# A nanobody on the strands of a transcriptional regulator

The surface we are looking at is mostly beta strand, with acidic side chains, a prominent arginine and a patch of hydrophobic residues. It belongs to a transcriptional regulator, possibly just one domain, and a nanobody covers it with all three CDR loops. Every structure and every effect on binding here is a computed estimate, untested by experiment.

The target: MAALNAVAKRIHNVSPDPVQLTLDDGSTAVYRMHSTEFFQQEFQAEGERVDEADAEYRLITSEDNESVLIGRSGADEDGWTMVGEVTEAVRDEG

The starting nanobody: QVQLVESGGGLVQAGGSLRLSCAASGFTRPVWRMEWYRQAPGKEREGVASIGRGGHGTRYADSVKGRFTISRDNAKNTVYLQMNSLKPEDTAVYYCNVEIMRGVTSDENYWGQGTQVTVSA

Backbone model:
Amino acid sequence: MAALNAVAKRIHNVSPDPVQLTLDDGSTAVYRMHSTEFFQQEFQAEGERVDEADAEYRLITSEDNESVLIGRSGADEDGWTMVGEVTEAVRDEG
Amino acid sequence: QVQLVESGGGLVQAGGSLRLSCAASGFTRPVWRMEWYRQAPGKEREGVASIGRGGHGTRYADSVKGRFTISRDNAKNTVYLQMNSLKPEDTAVYYCNVEIMRGVTSDENYWGQGTQVTVSA
């Protein structure tokens, strides 16, 4: 039995309440994930950034499940763009 | 063995209603999005409606907004299309599409065989 990714677990436990995510470039923003799920060790999530109304965000763990990757699709986009790796997740207290 | 089975098509008079179903089975990974497309004779296949895993992110083609409603039942891996106020212009083969997220920027798509909808004047 392999452990679940710790960052993914925190996102799962906070959601659907707002969660503050820190990315590998040091940037931080608040997201709301309307759908989160573990499938075995793989984490998937769908949501939005609370200060950005027209874009969709999604999360998936890397192939080895050691990283949580975040992608974005804007209102005018046909696909998904890599945003980065989520390195920290905490409940947004306001 | 991946299977997508559409049902619910048929012949209906203008103004009538139909409910399409697409049951997805044999997937070893979570289904990300479920969608309906349609193709009329001599036309390109076009998107009709789309729904995300949590029921969020529903989208509709302008030509069907207010008349069609997409929904999904995750326990059954089934997507539905409720089609009301049907018009002859809605006549087409309707296809189910399932998206599987493979990576943060990559998806796989699977297609059903289609179900015919014919709307008579």
């Amino acid at each position: 039995m392999a452990a679940l990714n710790a960052v993914a677990k925190r996102i799962h436990n906070v959601s659907p309440d707002p969660v503050q995510l820190t990315l590998d470039d040091g940037s931080t923003a608040v997201y709301r994930m309307h759908s989160t799920e573990f499938f075995q060790q793989e984490f998937q999530a769908e949501g939005e950034r609370v200060d950005e109304a027209d874009a969709e965000y999604r999360l998936i763990t890397s192939e080895d499940n050691e990283s949580v990757l975040i992608g974005r699709s804007g209102a005018d986009e046909d696909g998904w763009t890599m945003v980065g790796e989520v390195t920290e997740a905490v409940r947004d207290e306001g | 063995q991946v299977q997508l089975v559409e049902s619910g098509g048929g012949l209906v008079q203008a103004g009538g209603s139909l409910r399409l179903s697409c049951a997805a089975s044999g997937f070893t990974r979570p289904v990300w999005r479920m969608e309906w497309y349609r193709q009329a004779p001599g036309k390109e296949r076009e998107g009709v409606a789309s729904i995300g895993r949590g029921g969020h992110g529903t989208r509709y083609a302008d030509s069907v907004k207010g008349r069609f409603t997409i929904s999904r039942d995750n326990a059954k891996n089934t997507v539905y299309l409720q089609m009301n106020s049907l018009k002859p212009e809605d006549t087409a083969v309707y296809y189910c599409n399932v998206e599987i997220m493979r990576g943060v920027t990559s998806d796989e798509n699977y297609w059903g065989q289609g179900t015919q909808v014919t709307v008579s004047a």

Positions run sequentially along each chain, with no antibody numbering scheme. Replacements are always in the binder. Each mutant is made from the best design so far, compared with it, and carried forward only if predicted to improve on it.

## CDR1 and CDR3 against the strands

We begin with R to D at position 29, together with T to F at position 105. The predicted effect on binding is strongly unfavorable. R29 forms a salt bridge with the target's E42, and T105 rests against its W80, T81 and M82, but the mutant cannot be placed reliably. Charge repulsion or crowding could be responsible.

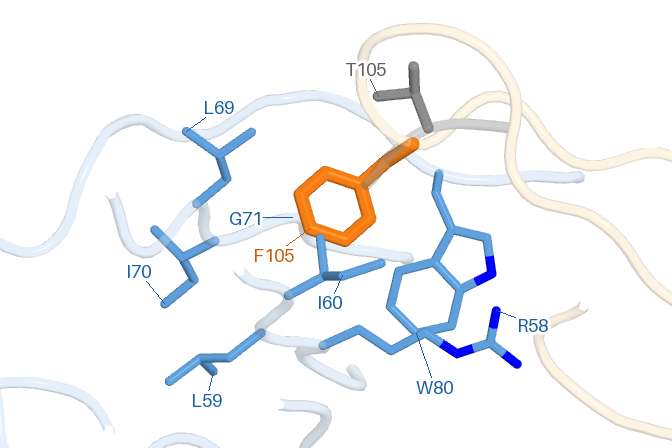
T to F at position 105 near target L69, I70 and W80, with the old side chain gray, the new one orange and target residues blue. Throughout, dashed lines are the polar contacts of just the one model drawn; the description keeps to bonds found in a majority of the models.

Here we examine R to S at position 29. Binding is predicted to be diminished. Serine, short and neutral, loses the bridge to target E42 and finds no stable partner. The binder's V104 gains contact with target M82, apparently without compensating.

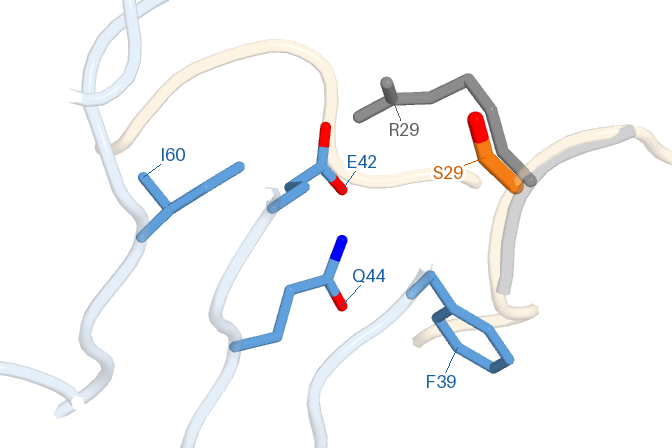
R to S at position 29, with target F39 and E42.

With V to E at position 104, predicted binding seems far weaker than for the best design so far. This CDR3 valine nestles among the target's I60, L69 and I70 while its backbone hydrogen-bonds to target R58. Glutamate yields no dependable pose, probably because burying a charge there is costly.

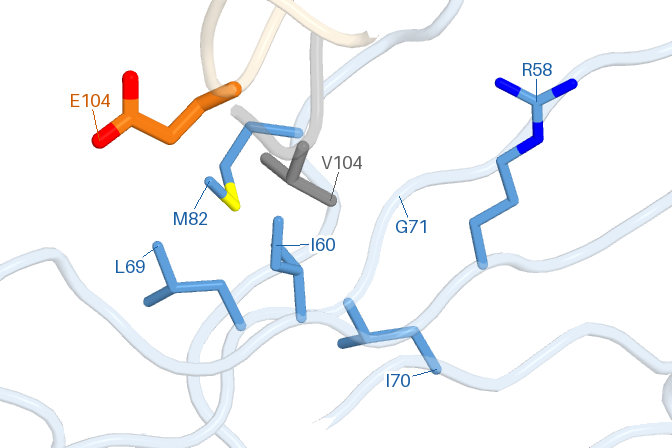
V to E at position 104, with target I60, L69 and I70.

For T to D at position 105, the computed effect is unfavorable. Aspartate keeps the target's T81 and M82 but loses W80, and the neighboring V104 trades target I60 for G71 and M82. Threonine's methyl group may suit this partly nonpolar spot better than a carboxylate.

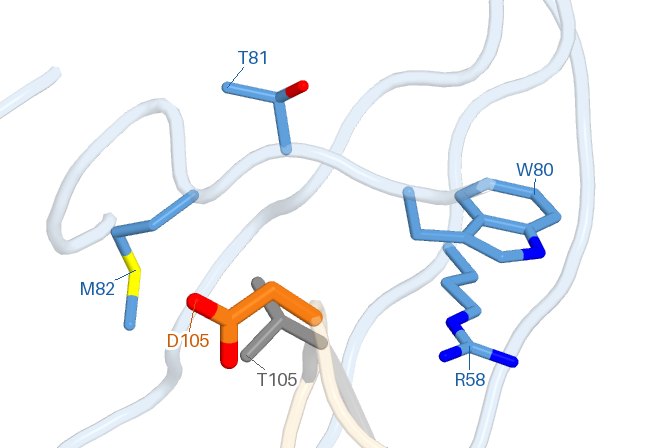
T to D at position 105, with target W80, T81 and M82.

Now consider M to Y at position 101 with S to G at position 106. Modeled binding is greatly diminished. In CDR3, M101 lies across the target's Q44, R58 and I60, while S106 only grazes R58. The mutant has no trustworthy pose, and we cannot divide the blame.

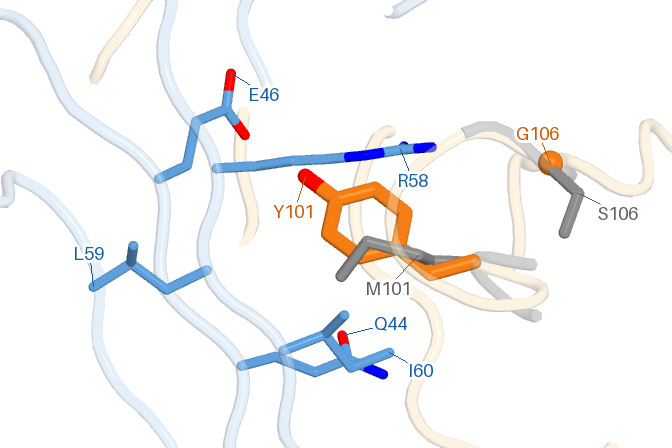
M to Y at position 101 and S to G at position 106, with target Q44, R58 and I60.

With P to S at position 30 and R to G at position 102, expected binding is much weaker than for the best design so far. P30 leans on target F39, and R102 just brushes target I60. No convincing complex emerges. Both replacements could loosen their loops, and serine also gives up proline's nonpolar ring.

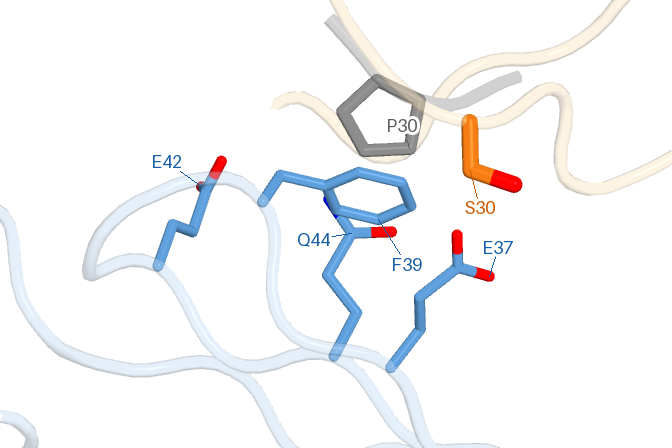
P to S at position 30, with target E37 and F39.

## CDR2 and the margins of the interface

The predicted effect of T to M at position 28 with G to S at position 52 is favorable. Either residue at 28 hardly reaches target F39. In CDR2, serine turns a glancing contact with target E46 into a hydrogen bond. That is a plausible explanation, though neither replacement is tested alone. Both are carried forward.

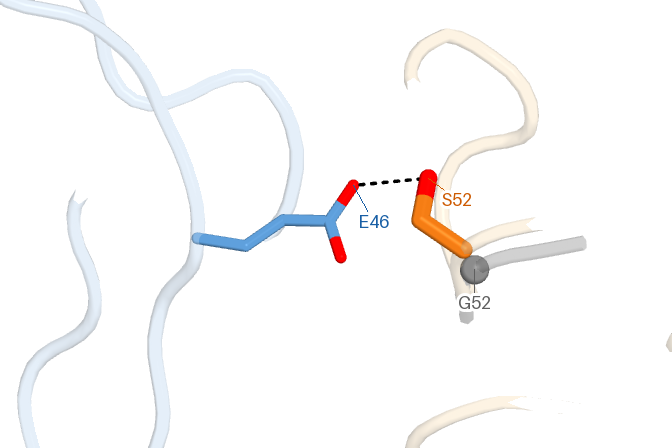
G to S at position 52, with target E46.

Here we examine S to G at position 106 by itself. Binding is predicted to be diminished. Both residues only skim target R58, so the contacts offer no explanation. Glycine may make CDR3 too flexible.

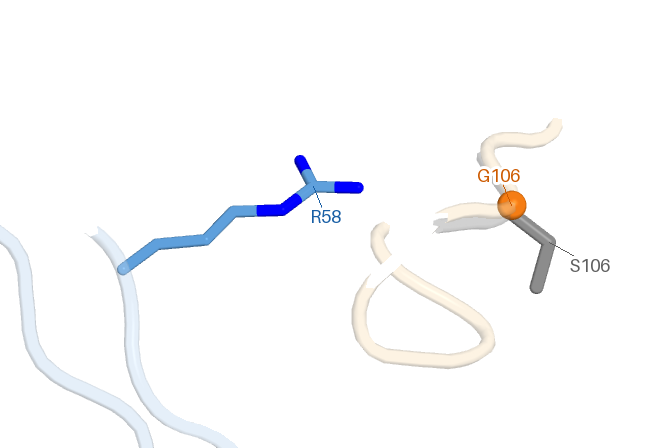
S to G at position 106, with target R58.

For G to M at position 55, computed binding is weaker than for the best design so far. This CDR2 position exchanges a faint contact with target E46 for an equally faint one with H34. Perhaps the loop needs glycine's backbone freedom.

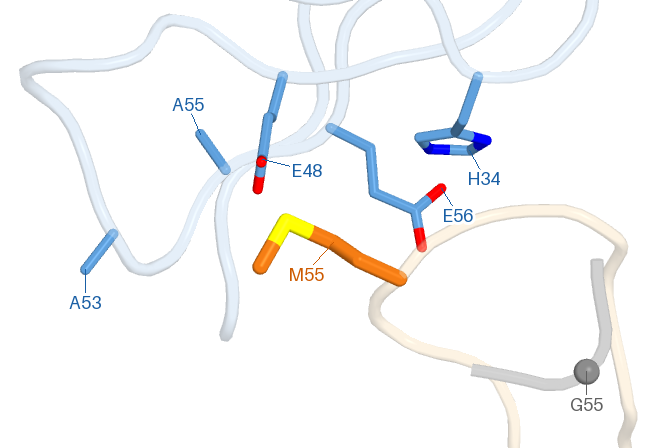
G to M at position 55, with target H34 and E56 and the old binder superimposed on the new pose.

Pairing G to L at position 55 with V to I at position 104 has an unfavorable predicted effect. Leucine settles against target H34, and isoleucine keeps valine's contacts while spreading onto target R58, L59, G71 and M82. The binder's R29 also gains target F39. However, its H56 loses target H34 and its W32 loses target A45, so the new packing comes with losses elsewhere.

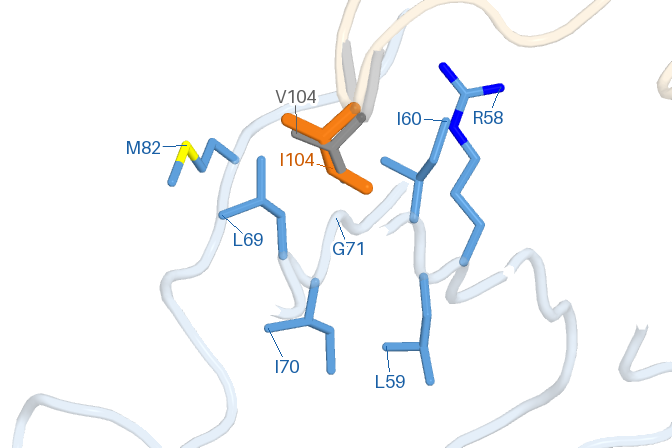
V to I at position 104, with target R58, L59, I60, L69 and I70.

## CDR3 around the hydrophobic patch

Next we examine V to L at position 104. Modeled binding is diminished. Leucine retains valine's contacts and adds target G71 and M82, and the binder's R29 gains target F39, but its T105 loses M82. The larger side chain may be displacing its neighbor.

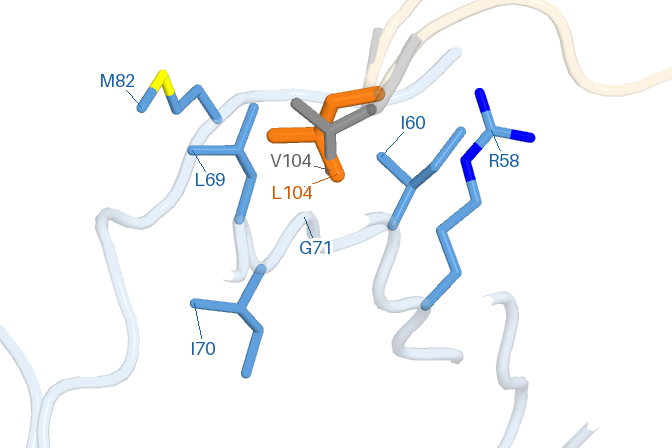
V to L at position 104, with target I60, L69, G71 and M82.

With M to L at position 101, predicted binding falls far below that of the best design so far. Methionine's fit against target Q44, R58 and I60 gives way to an uncertain pose. Since leucine is also hydrophobic, shape probably matters: a slender, flexible chain may fit where a branched one, or the earlier tyrosine ring, cannot.

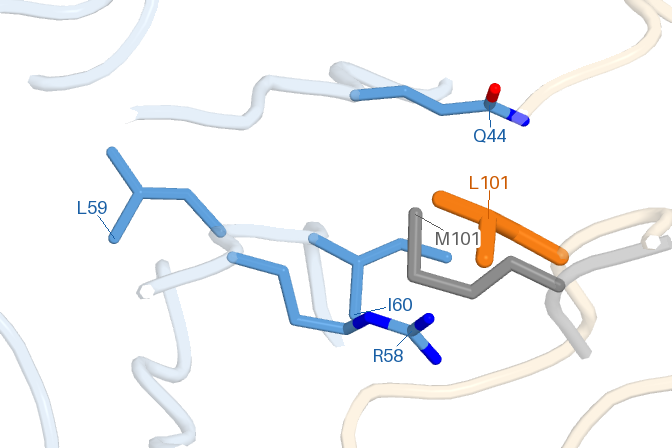
M to L at position 101, with target Q44, R58 and I60.

For G to R at position 55 with R to L at position 102, the expected effect is unfavorable. Position 102 stays at the fringe of target I60. The new R55 moves from grazing target E46 to grazing H34, while the binder's H56 loses its contact with H34. Again, a side chain at 55 may disturb CDR2, though the replacements are not separated.

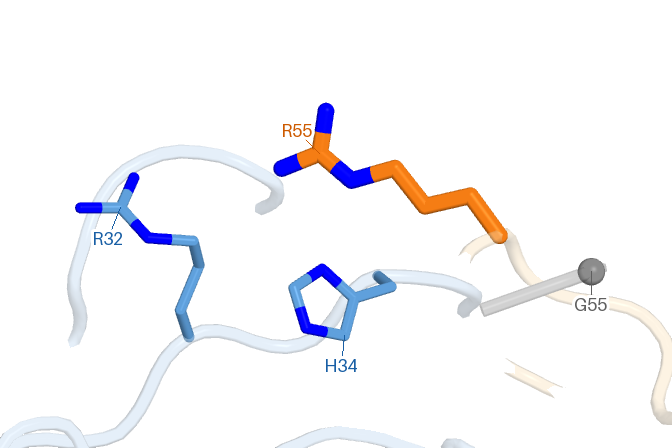
G to R at position 55, with target R32 and H34.

## The loops facing the target's glutamates

Here we examine R to K at position 53, in CDR2. Binding is predicted to be enhanced. Lysine preserves the salt bridge to target E37 and also lies closely against that residue, although a backbone hydrogen bond to target E46 drops out. The slimmer cation may fit better, and it is carried forward.

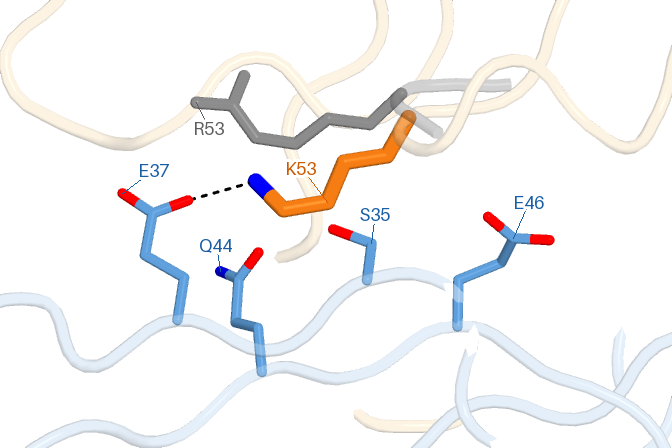
R to K at position 53, with target E37 and E46.

With R to G at position 29, computed binding is far weaker than for the best design so far. Arginine here both touches target F39 and bridges to E42, whereas glycine keeps only a trace of the F39 contact. As with serine, the missing reach and charge are the likely cause.

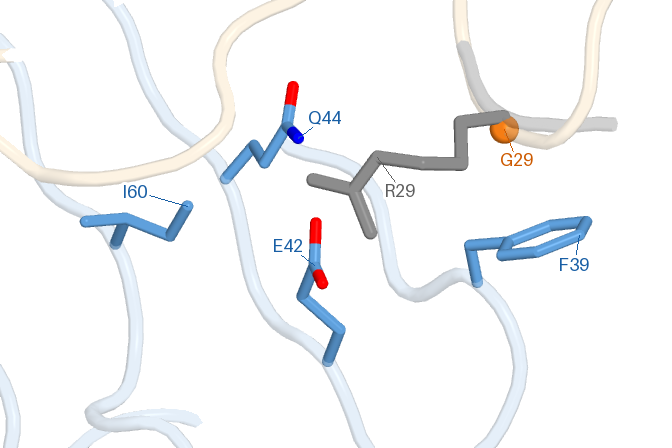
R to G at position 29, with target F39 and E42.

The modeled effect of G to P at position 55 is unfavorable. Proline scarcely meets target H34, where glycine brushed E46, and the binder's G54 loses its backbone hydrogen bond to E46. Every mutant with a side chain at 55 has fared worse, which suggests a loop shape that favors glycine.

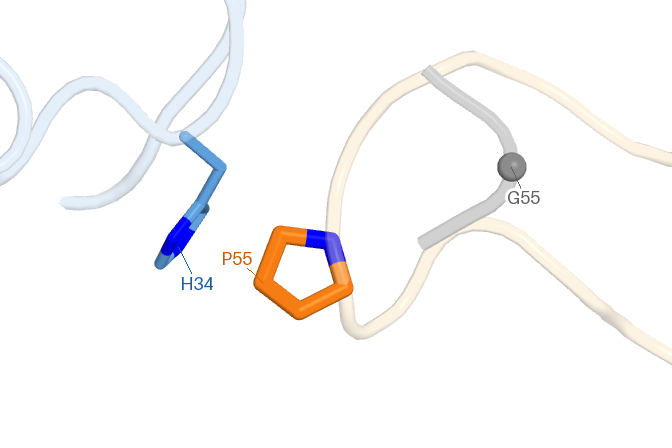
G to P at position 55, with target H34 and the old binder superimposed on the new pose.

Now consider S to R at position 52. Predicted binding is sharply diminished. Serine only lightly touches target E46 in this comparison, while arginine presses against E46 and E56 and forms salt bridges with both. Yet the binder's K53 loses its packing against target E37, and its G54 loses the backbone bond to E46. The bulk may push CDR2 out of position despite the matching charges.

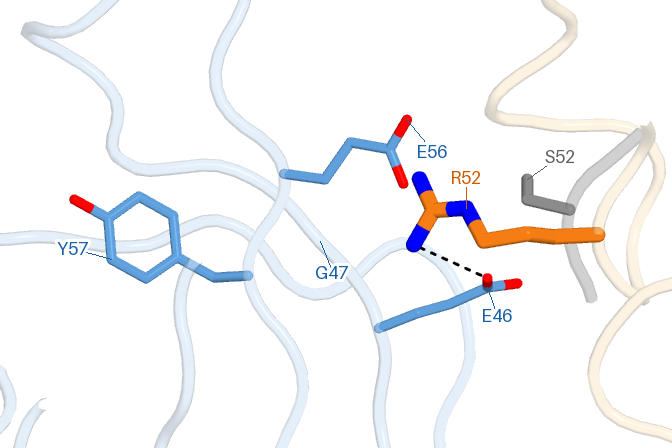
S to R at position 52, with target E46 and E56.

For G to S at position 54, predicted binding is stronger than for the best design so far. Serine keeps the backbone bond to target E46, adds another hydrogen bond to it and rests against target H34. The binder's R59 gains a bond to the backbone of target E77, while its K53 loses some packing against E37. A small hydroxyl side chain seems to suit this spot, and it is kept.

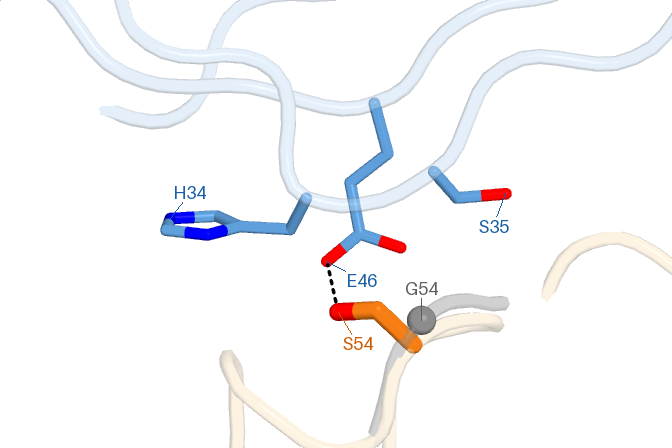
G to S at position 54, with target H34, S35 and E46.

## The whole interface

The best design overall carries T to M at position 28, G to S at positions 52 and 54, and R to K at position 53. Its interface is modeled with confidence, and it is predicted to bind far better than the starting nanobody.

Its sequence: QVQLVESGGGLVQAGGSLRLSCAASGFMRPVWRMEWYRQAPGKEREGVASISKSGHGTRYADSVKGRFTISRDNAKNTVYLQMNSLKPEDTAVYYCNVEIMRGVTSDENYWGQGTQVTVSA

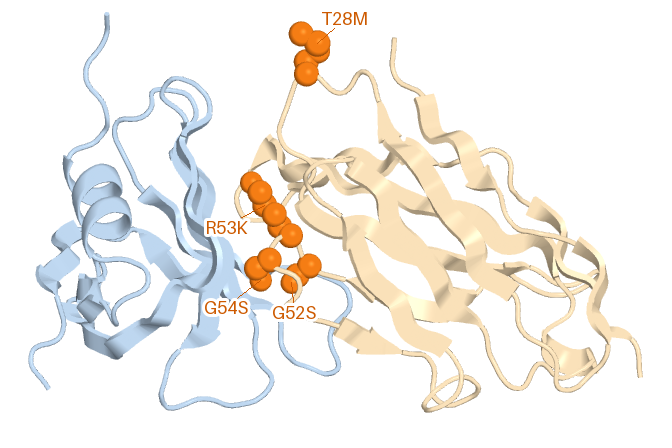
The final complex, with the target pale blue, the binder pale orange and the side chains that differ from the start as orange spheres.

So what does this target want? Along its acidic residues, the predictions favor binder R29 reaching E42, K53 pairing with E37, and small serines at 52 and 54 hydrogen-bonding to E46. Around the target's R58 and hydrophobic patch, they favor flexible methionine at 101, compact valine at 104 and threonine at 105. The binder's P30 against target F39, W32 against A45, E46 and R58, and salt bridges from R33 to target E56 and D107 to target R58 also support the modeled interface, though none is varied alone.

The predictions argue against shortening R29, putting acids at 104 or 105, using leucine at 101 or 104, adding bulk at 52, replacing G55 or introducing glycine at 106. They favor small polar refinements of CDR2 that leave the packing of CDR3 intact.